Interviewer: The target is an ESAT-6-like protein from Micromonospora: MSQITVQFGALDMGVDALASAHRTLLSQINDLEAAMQPLLAVWDGTARQAYQQCQADWRRAADDIGRVLTQLKDAVNNSNATMQARERSNTALFGG

The starting minibinder is: DLAEELAKLAEALIDGTDEFMKNLEKLAELVEDMEDDEDDDEDLKEILKILPELKKAAKKHKKISEKWKKEFKEFQKKEKEEKKKKKKQ

Predicted starting complex, target first:
Amino acid sequence: MSQITVQFGALDMGVDALASAHRTLLSQINDLEAAMQPLLAVWDGTARQAYQQCQADWRRAADDIGRVLTQLKDAVNNSNATMQARERSNTALFGG
Amino acid sequence: DLAEELAKLAEALIDGTDEFMKNLEKLAELVEDMEDDEDDDEDLKEILKILPELKKAAKKHKKISEKWKKEFKEFQKKEKEEKKKKKKQ
């Protein structure tokens, strides 16, 4: 097994760990939103508006993380494909 | 108590974001080591450009989570004060 193959295995595992952590963050945001609904139904005023703004900001930040994570996944996949193609060319040159 | 549960969920988000950033730092170190060995890999250079952007987004998320935890604590304090007033009536 080549050194490049071992290193890309580690990259894939790292991206998977980040993706898993991000899914957990989204789940926790959903739990907070659900738990807040009874309070929002009976609360009024400045505190409700401040919460709603924080909620919107949380959603946008989580979506930003998701977009950048997709870019990272694509870049890792592209780098792996490039290195595997390079490995095939080198093997073909030196095969008997 | 609902306010206490919400504060605990916010704390869990803060801890999860910290773990996310820790894993991101480990990935950054691995990619830097690989890029040093493979100077002409443009895909590895692209990964190195993406990682700081992802870290910045995670830090923003953490700051919002900390703000939220603070707001829930203030809400809990006001709720306790309201119960104290009702009991006195």
């Amino acid at each position: 097994m080549s050194q490049i193959t071992v290193q890309f295995g580690a990259l894939d595992m790292g991206v998977d760990a980040l993706a898993s952590a991000h899914r957990t963050l989204l789940s926790q945001i959903n739990d907070l939103e659900a738990a807040m609904q009874p309070l929002l139904a009976v609360w009024d005023g400045t505190a409700r508006q401040a919460y709603q703004q924080c909620q919107a900001d949380w959603r946008r930040a989580a979506d930003d993380i998701g977009r950048v994570l997709t870019q990272l996944k694509d870049a890792v996949n592209n780098s792996n494909a490039t290195m595997q193609a390079r490995e095939r060319s080198n093997t073909a040159l030196f095969g008997g | 108590d609902l306010a206490e549960e919400l504060a605990k969920l916010a704390e869990a988000l803060i801890d999860g974001t910290d773990e996310f950033m820790k894993n991101l730092e480990k990935l950054a170190e691995l990619v830097e080591d690989m890029e040093d060995d493979e100077d002409d890999d443009e895909d590895l250079k692209e990964i190195l450009k993406i990682l700081p952007e992802l870290k910045k987004a995670a830090k923003k998320h953490k700051k919002i989570s900390e703000k939220w935890k603070k707001e829930f604590k203030e809400f809990q304090k006001k709720e306790k004060e309201e119960k104290k007033k009702k009991k006195k009536q």

All structures and binding effects here are computed rather than measured.

Would Met34Phe+Leu51Phe be a step backward for this binder?

Designer: Yes, predicted binding worsens, so the starting design remains the baseline. The binder's Met34 rests against target Gln7, Phe8 and Leu11, and its Leu51 against target Leu72. Rigid rings may fit these spots poorly, though the variant cannot be placed reliably.

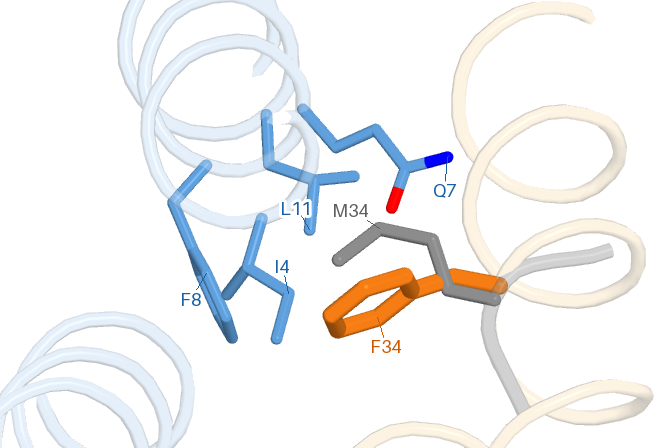
Met34Phe is shown with the old side chain gray, the new one orange, and target Gln7, Phe8 and Leu11 blue. The close-ups each come from a single predicted structure, whose polar contacts are dashed; the text goes by what most predictions agree on, which may be fewer bonds.

Interviewer: What is the expected binding outcome of Asn23Phe+Glu46Ile+Leu54Met+Lys60Trp?

Designer: Probably diminished binding. Replacing binder Lys60 removes a positive charge near target Arg60, but the variant also replaces Leu54, which nestles against target Ile65, Val68 and Leu69. Without a dependable structure, I cannot assign blame.

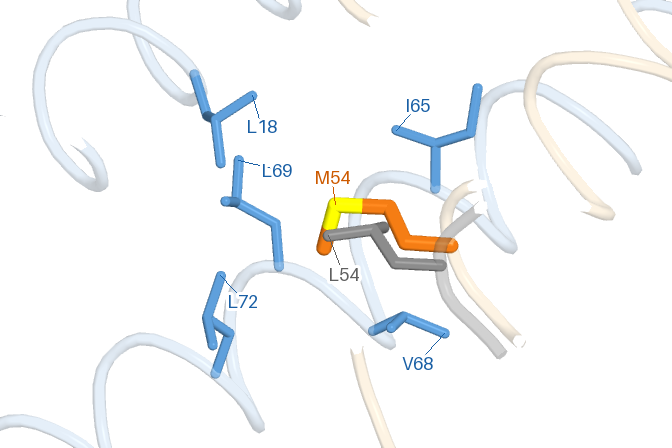
Leu54Met is shown with target Ile65, Val68 and Leu69.

Interviewer: Could you help me understand how Leu2Val+Met34Ile affects recognition of the target?

Designer: Recognition is predicted to suffer. Binder Leu2 meets target Leu39, while Met34 reaches target Phe8 and Leu11. Shorter, beta-branched replacements might fall short of these partners, but their positions are uncertain.

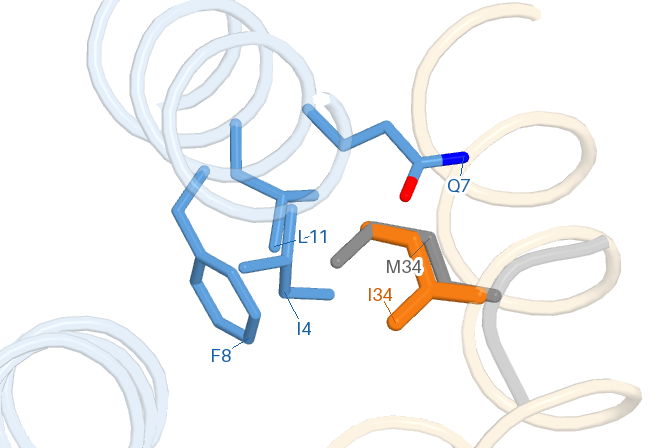
Met34Ile is shown with target Gln7, Phe8 and Leu11.

Interviewer: Does the Phe20Val+Leu54Arg variant bind more tightly than the baseline?

Designer: No, less tightly in the prediction. Binder Phe20 covers target Leu18, Ala21 and Ile65, sharing the last with Leu54. No clear arrangement emerges, but losing the ring and adding a charge plausibly spoils this hydrophobic cluster.

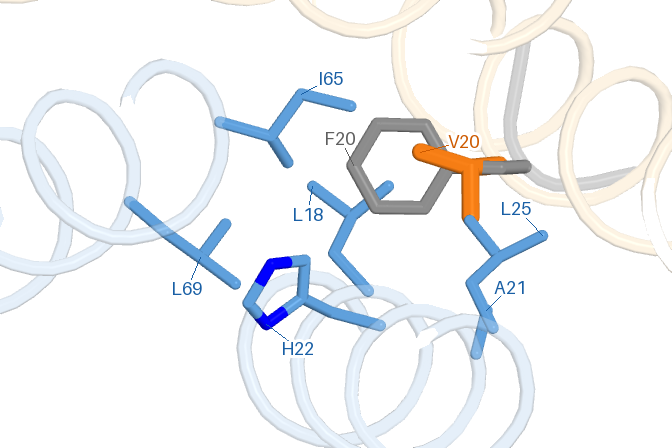
Phe20Val is laid onto the baseline's pose beside target Leu18, Ala21 and Ile65.

Interviewer: Suppose Leu6Ile+Ala57Leu+Lys67Met+Phe75Tyr were present. Would this become a poorer binder?

Designer: No, it is modelled as about as good, and the baseline stays. Leu57 extends to target Val68, Tyr75 adds a hydrogen bond to target Trp43, and Ile6 trades target Leu32 for Leu39. Binder position 67 has no consistent partner either way. Extra contacts need not bring a net benefit.

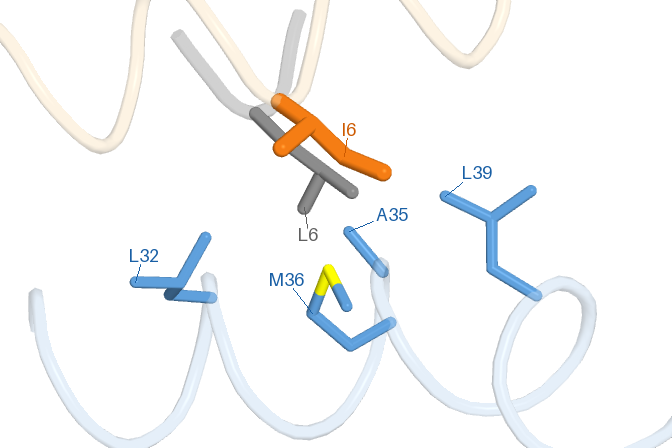
Leu6Ile is shown with target Leu32, Ala35, Met36 and Leu39.

Interviewer: Would Leu13Glu+Lys60Glu+Trp68Phe+Phe75Tyr be a step backward?

Designer: Yes, computed binding worsens. Binder Leu13 sits among target Leu25, Gln28, Ile29 and Trp58. Burying a carboxylate there could outweigh any attraction between Glu60 and target Arg60, although there is no trustworthy structure to check.

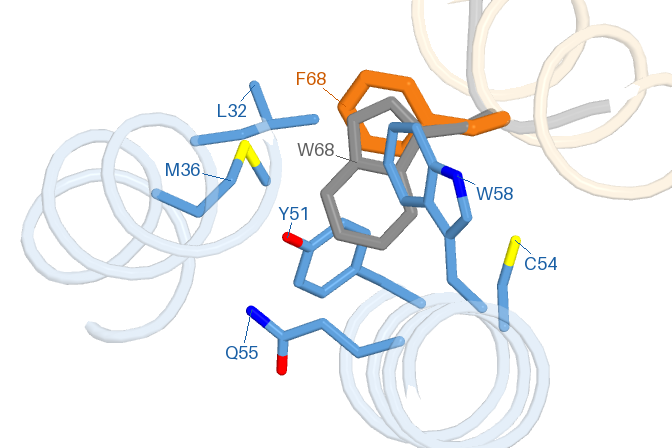
Trp68Phe is shown with target Tyr51, Cys54 and Trp58.

Interviewer: What is the expected outcome of Ile50Asp+Ala57Ile+His61Phe+Trp68Phe?

Designer: Greatly improved predicted binding, and this becomes the baseline. All these changes lie on the binder's second helix. Asp50 keeps contact with target Leu72 and adds hydrogen bonds to its backbone and to target Gln71. Ile57 reaches target Ala61 as well as Asp64 and Ile65.

Phe61 gives up the histidine's contacts with target Ala62 and Ile65 and picks up Leu25 and Trp58. Phe68 retains target Tyr51, Cys54 and Trp58 while adding Leu32 and Met36. Wholly nonpolar rings may suit this greasy surface between the target's helices, but no single change can take the credit.

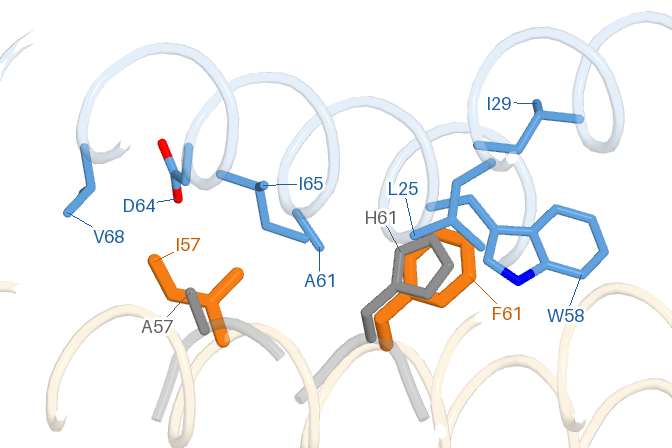
His61Phe+Ala57Ile is shown with target Leu25, Ile29, Trp58, Ala61 and Ile65.

Interviewer: How does Glu5Tyr+Leu54Tyr affect recognition?

Designer: Predicted recognition suffers badly. Binder Glu5 only grazes target Ala35, whereas Leu54 lies against target Ile65, Val68 and Leu69. I suspect tyrosine is too bulky and polar at 54, though its placement is unresolved.

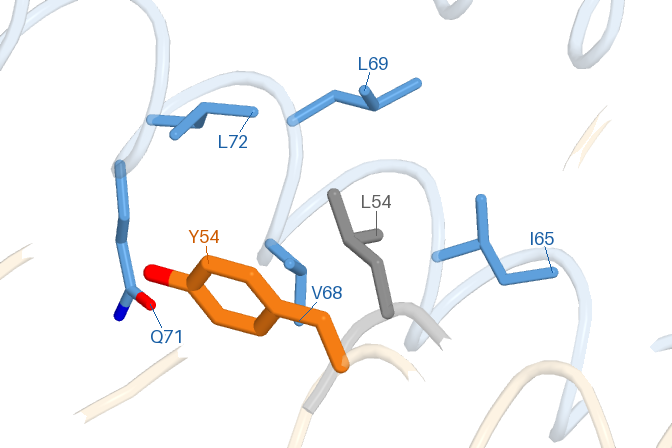
Leu54Tyr is shown with target Ile65, Val68 and Leu69.

Interviewer: Does Leu54Val+Phe75Ile bind more tightly than the baseline?

Designer: No, it is expected to bind far less tightly. Ile75 still meets target Trp43, but Val54 keeps only target Val68, apparently lacking leucine's reach. Binder Asp50 also loses its hydrogen bonds, and binder Glu38 its salt bridge to target Arg86.

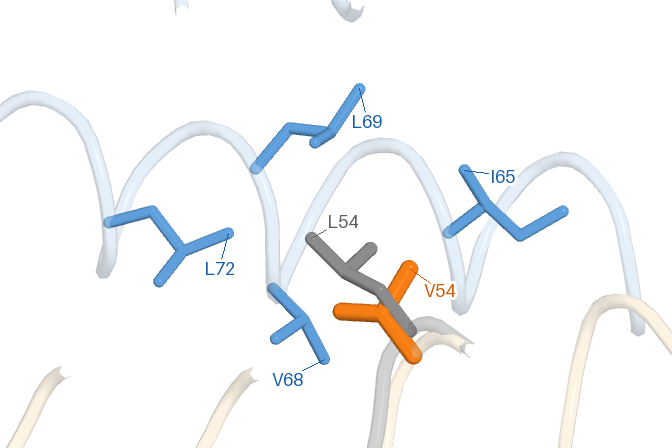
Leu54Val is shown with target Ile65, Val68 and Leu69.

Interviewer: Suppose Thr17Trp+Asn23Met+Leu24Val+Asp43Gln were present. Would the binder be poorer?

Designer: Yes, far poorer by prediction. Binder Asn23 and Leu24 lean on target Leu18, and Asp43 on target Ala75, Asn78 and Ser79. These fits may be disturbed, or Trp17 may crowd target Leu25, but the modelled complex is too uncertain to say.

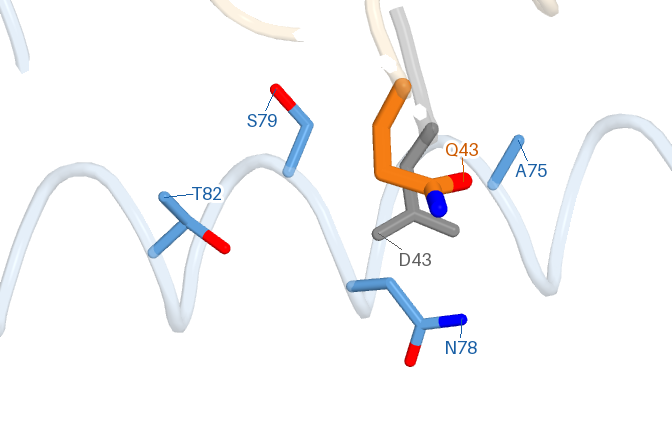
Asp43Gln is shown with target Ala75, Asn78, Ser79 and Thr82.

Interviewer: Would Glu5Asp+Leu24Phe+Leu30Val+Ile57Val be a step backward?

Designer: Yes, predicted binding worsens sharply. Phe24 only skims target Leu18, Val57 loses target Ala61, and Asp5 gives up a marginal contact. Val30 still meets target Ala10 and Leu11. Looser packing at binder positions 24 and 57 is a plausible cause.

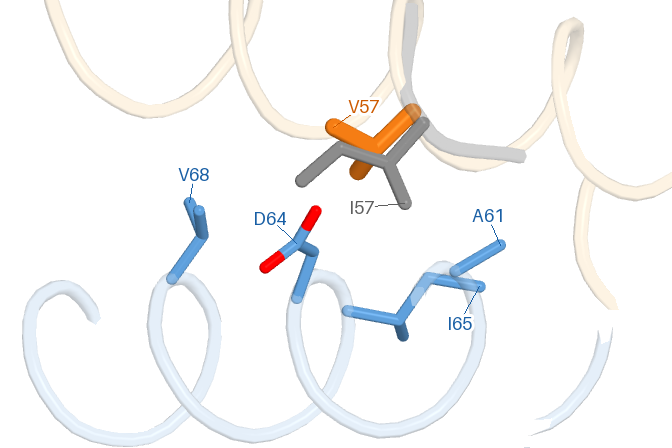
Ile57Val is shown with target Ala61, Asp64 and Ile65.

Interviewer: What binding outcome is expected from Leu2Ile+Glu53Lys?

Designer: Much weaker predicted binding. Ile2 loses target Ala35, and Lys53 hardly reaches target Val68, where the glutamate rests. Nearby, binder Asp50 loses its hydrogen bonds to target Gln71 and Leu72, so the charge reversal may unsettle this stretch.

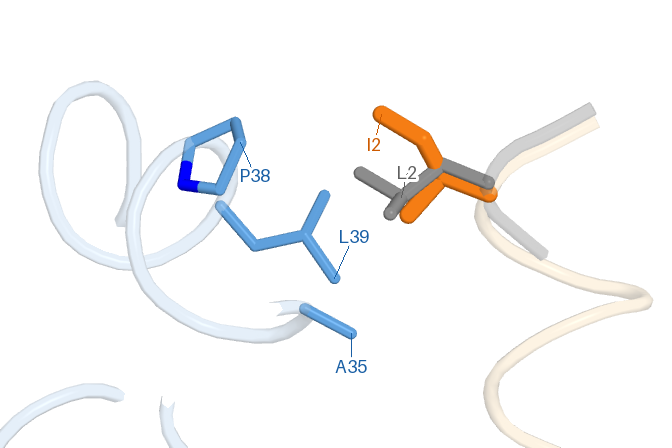
Leu2Ile is shown with target Ala35, Pro38 and Leu39.

Interviewer: I wonder what Leu54Ala+Ile64Tyr does to recognition.

Designer: Modelled recognition suffers greatly. Ala54 is probably too small to cover target Ile65, Val68 and Leu69, while Tyr64 may crowd the isoleucine's place beside target Asp57 and Trp58. The new contacts cannot be established.

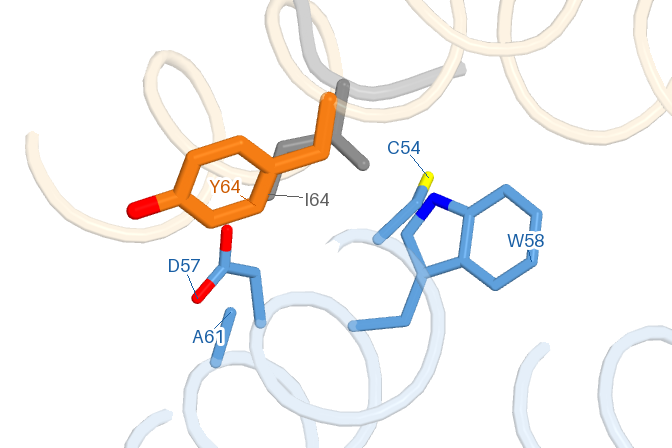
Ile64Tyr is shown with target Cys54, Asp57 and Trp58.

Interviewer: Does Leu27Ala+Ile47Ala+Phe72Leu+Phe75Ala bind more tightly than the baseline?

Designer: No, about as tightly in the prediction, so it is not carried forward. Ala27 only brushes target Leu11, Ala47 largely withdraws from target Leu72, Ala75 and Val76, and binder positions 72 and 75 let go of target Leu39 and Trp43. Binder Leu44 gains packing against target Ser79, but the contacts do not really explain this tolerance.

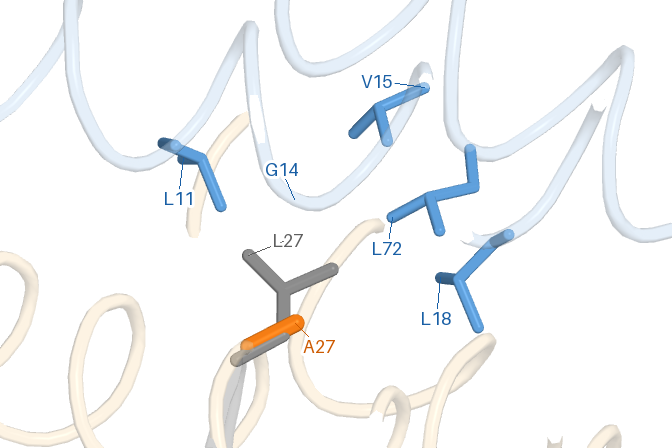
Leu27Ala is shown with target Leu11, Gly14 and Leu18.

Interviewer: Suppose the binder carried Phe20Ala+Leu54Phe. Would it be poorer?

Designer: Yes, it is computed to be much poorer. Ala20 loses target Ile65 and Leu69 and scarcely reaches Leu18 and Ala21. Phe54 gains target Leu18 but loses Leu69. A ring on the second helix seemingly cannot substitute for one on the first.

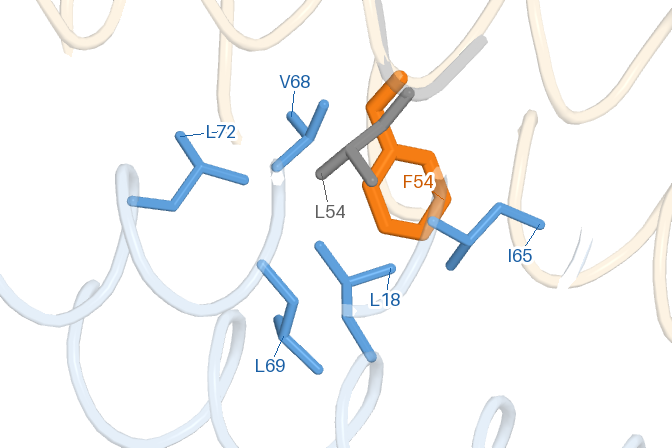
Leu54Phe is shown with target Leu18, Ile65, Val68 and Leu69.

Interviewer: Would Glu38Arg+Leu54Met be a step backward?

Designer: Yes, predicted binding worsens. Arg38 forfeits the salt bridge to target Arg86, though it hydrogen-bonds to target Gln7. Met54 shifts from target Ile65 toward Leu72. Either the lost charge pairing or the shifted packing could be responsible.

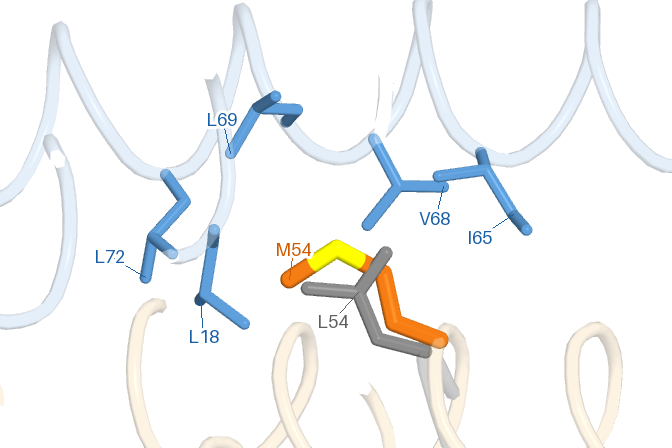
Leu54Met is shown with target Ile65, Val68, Leu69 and Leu72.

Interviewer: What is the expected outcome of Leu44Phe+Leu54Phe?

Designer: Probably a large loss of binding. Phe44, like the leucine, only grazes target Ser79. Phe54 keeps its partners and adds target Leu72, yet binder Phe20 loses target Leu69, and binder Asp50 its hydrogen bond to target Gln71. The ring may displace its neighbours.

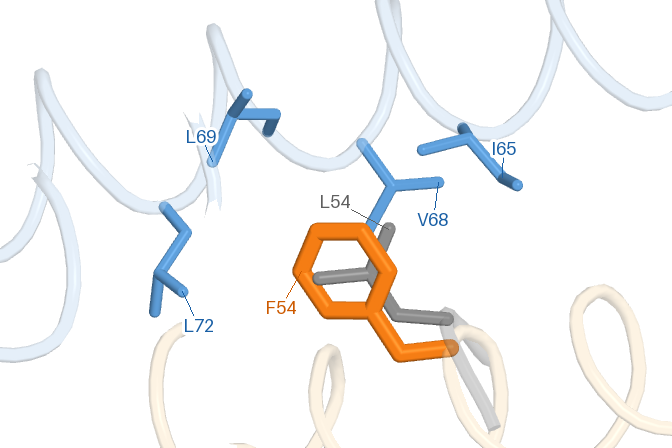
Leu54Phe is shown with target Ile65, Val68, Leu69 and Leu72.

Interviewer: Could you explain the effect of Leu6Ala+Leu9Lys on recognition?

Designer: Predicted recognition improves, making this the baseline. Early in the first helix, Ala6 only lightly touches target Ala35 and Met36, where leucine packs. Lys9 keeps target Asp31 and Leu32 as partners. Its carbon chain may suit the leucine and its charge the aspartate, although no salt bridge appears. Elsewhere, binder Phe72 gains target Met36, and binder Asp40 a backbone hydrogen bond to target Arg86. The changes' contributions cannot be separated.

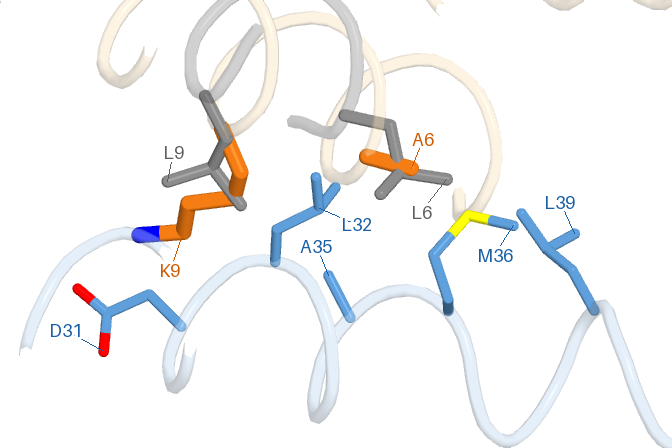
Leu6Ala+Leu9Lys is shown with target Asp31, Leu32, Ala35 and Met36.

Interviewer: Does Glu46Lys+Asp50Asn+Ile64Thr+Ser65Thr bind more tightly than the baseline?

Designer: No, predicted binding is about the same, and the baseline stands. Lys46 loses a hydrogen bond to target Gln71, and Asn50 the bond to target Leu72's backbone, suggesting these are dispensable. Thr64 still meets target Cys54 and Trp58, and Thr65 preserves serine's hydrogen bond to that tryptophan.

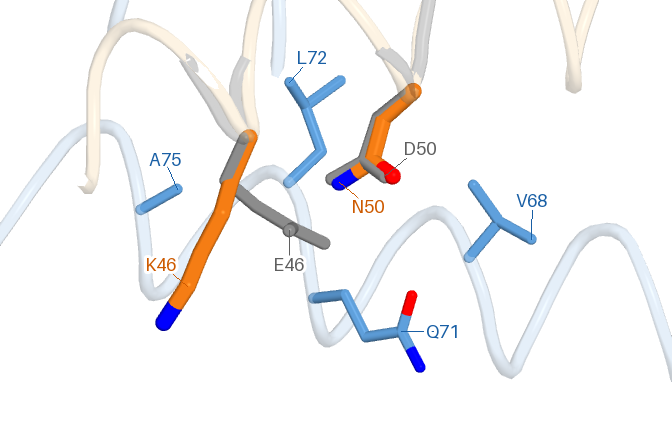
Asp50Asn+Glu46Lys is shown with target Val68, Gln71, Leu72 and Ala75.

Interviewer: Which design comes out best overall?

Designer: The one carrying Leu6Ala+Leu9Lys+Ile50Asp+Ala57Ile+His61Phe+Trp68Phe, which has a confidently modelled interface and is predicted to bind far better than the start: DLAEEAAKKAEALIDGTDEFMKNLEKLAELVEDMEDDEDDDEDLKEILKDLPELKKIAKKFKKISEKFKKEFKEFQKKEKEEKKKKKKQ

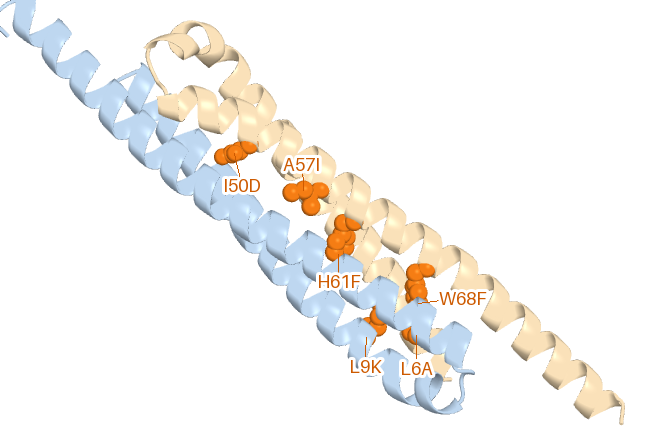
The whole final complex shows the target in pale blue and the binder in pale orange, with side chains that differ from the start as orange spheres.

Interviewer: What does this target want from a binder?

Designer: The predictions favor a closely fitted hydrophobic centre. That means binder Phe20 against target Leu18, Ala21 and Ile65, and binder Leu54 against target Ile65, Val68 and Leu69. Every variant replacing either fares worse, though always with other changes present. They also favor Ile57 beside target Ala61, with Phe61 and Phe68 around target Trp58, a set that arrives together with Asp50. Binder Leu13 and Leu24 look worth keeping.

At the margins, the predictions favor a small residue at binder position 6 paired with lysine at 9, and accept aspartate or asparagine at 50. Positions 27, 47, 72 and 75 tolerate being trimmed together. The apparent things to avoid are charge at 13 or 54, charge reversal at 38 or 53, a smaller side chain at 20, and any departure from leucine's shape at 54.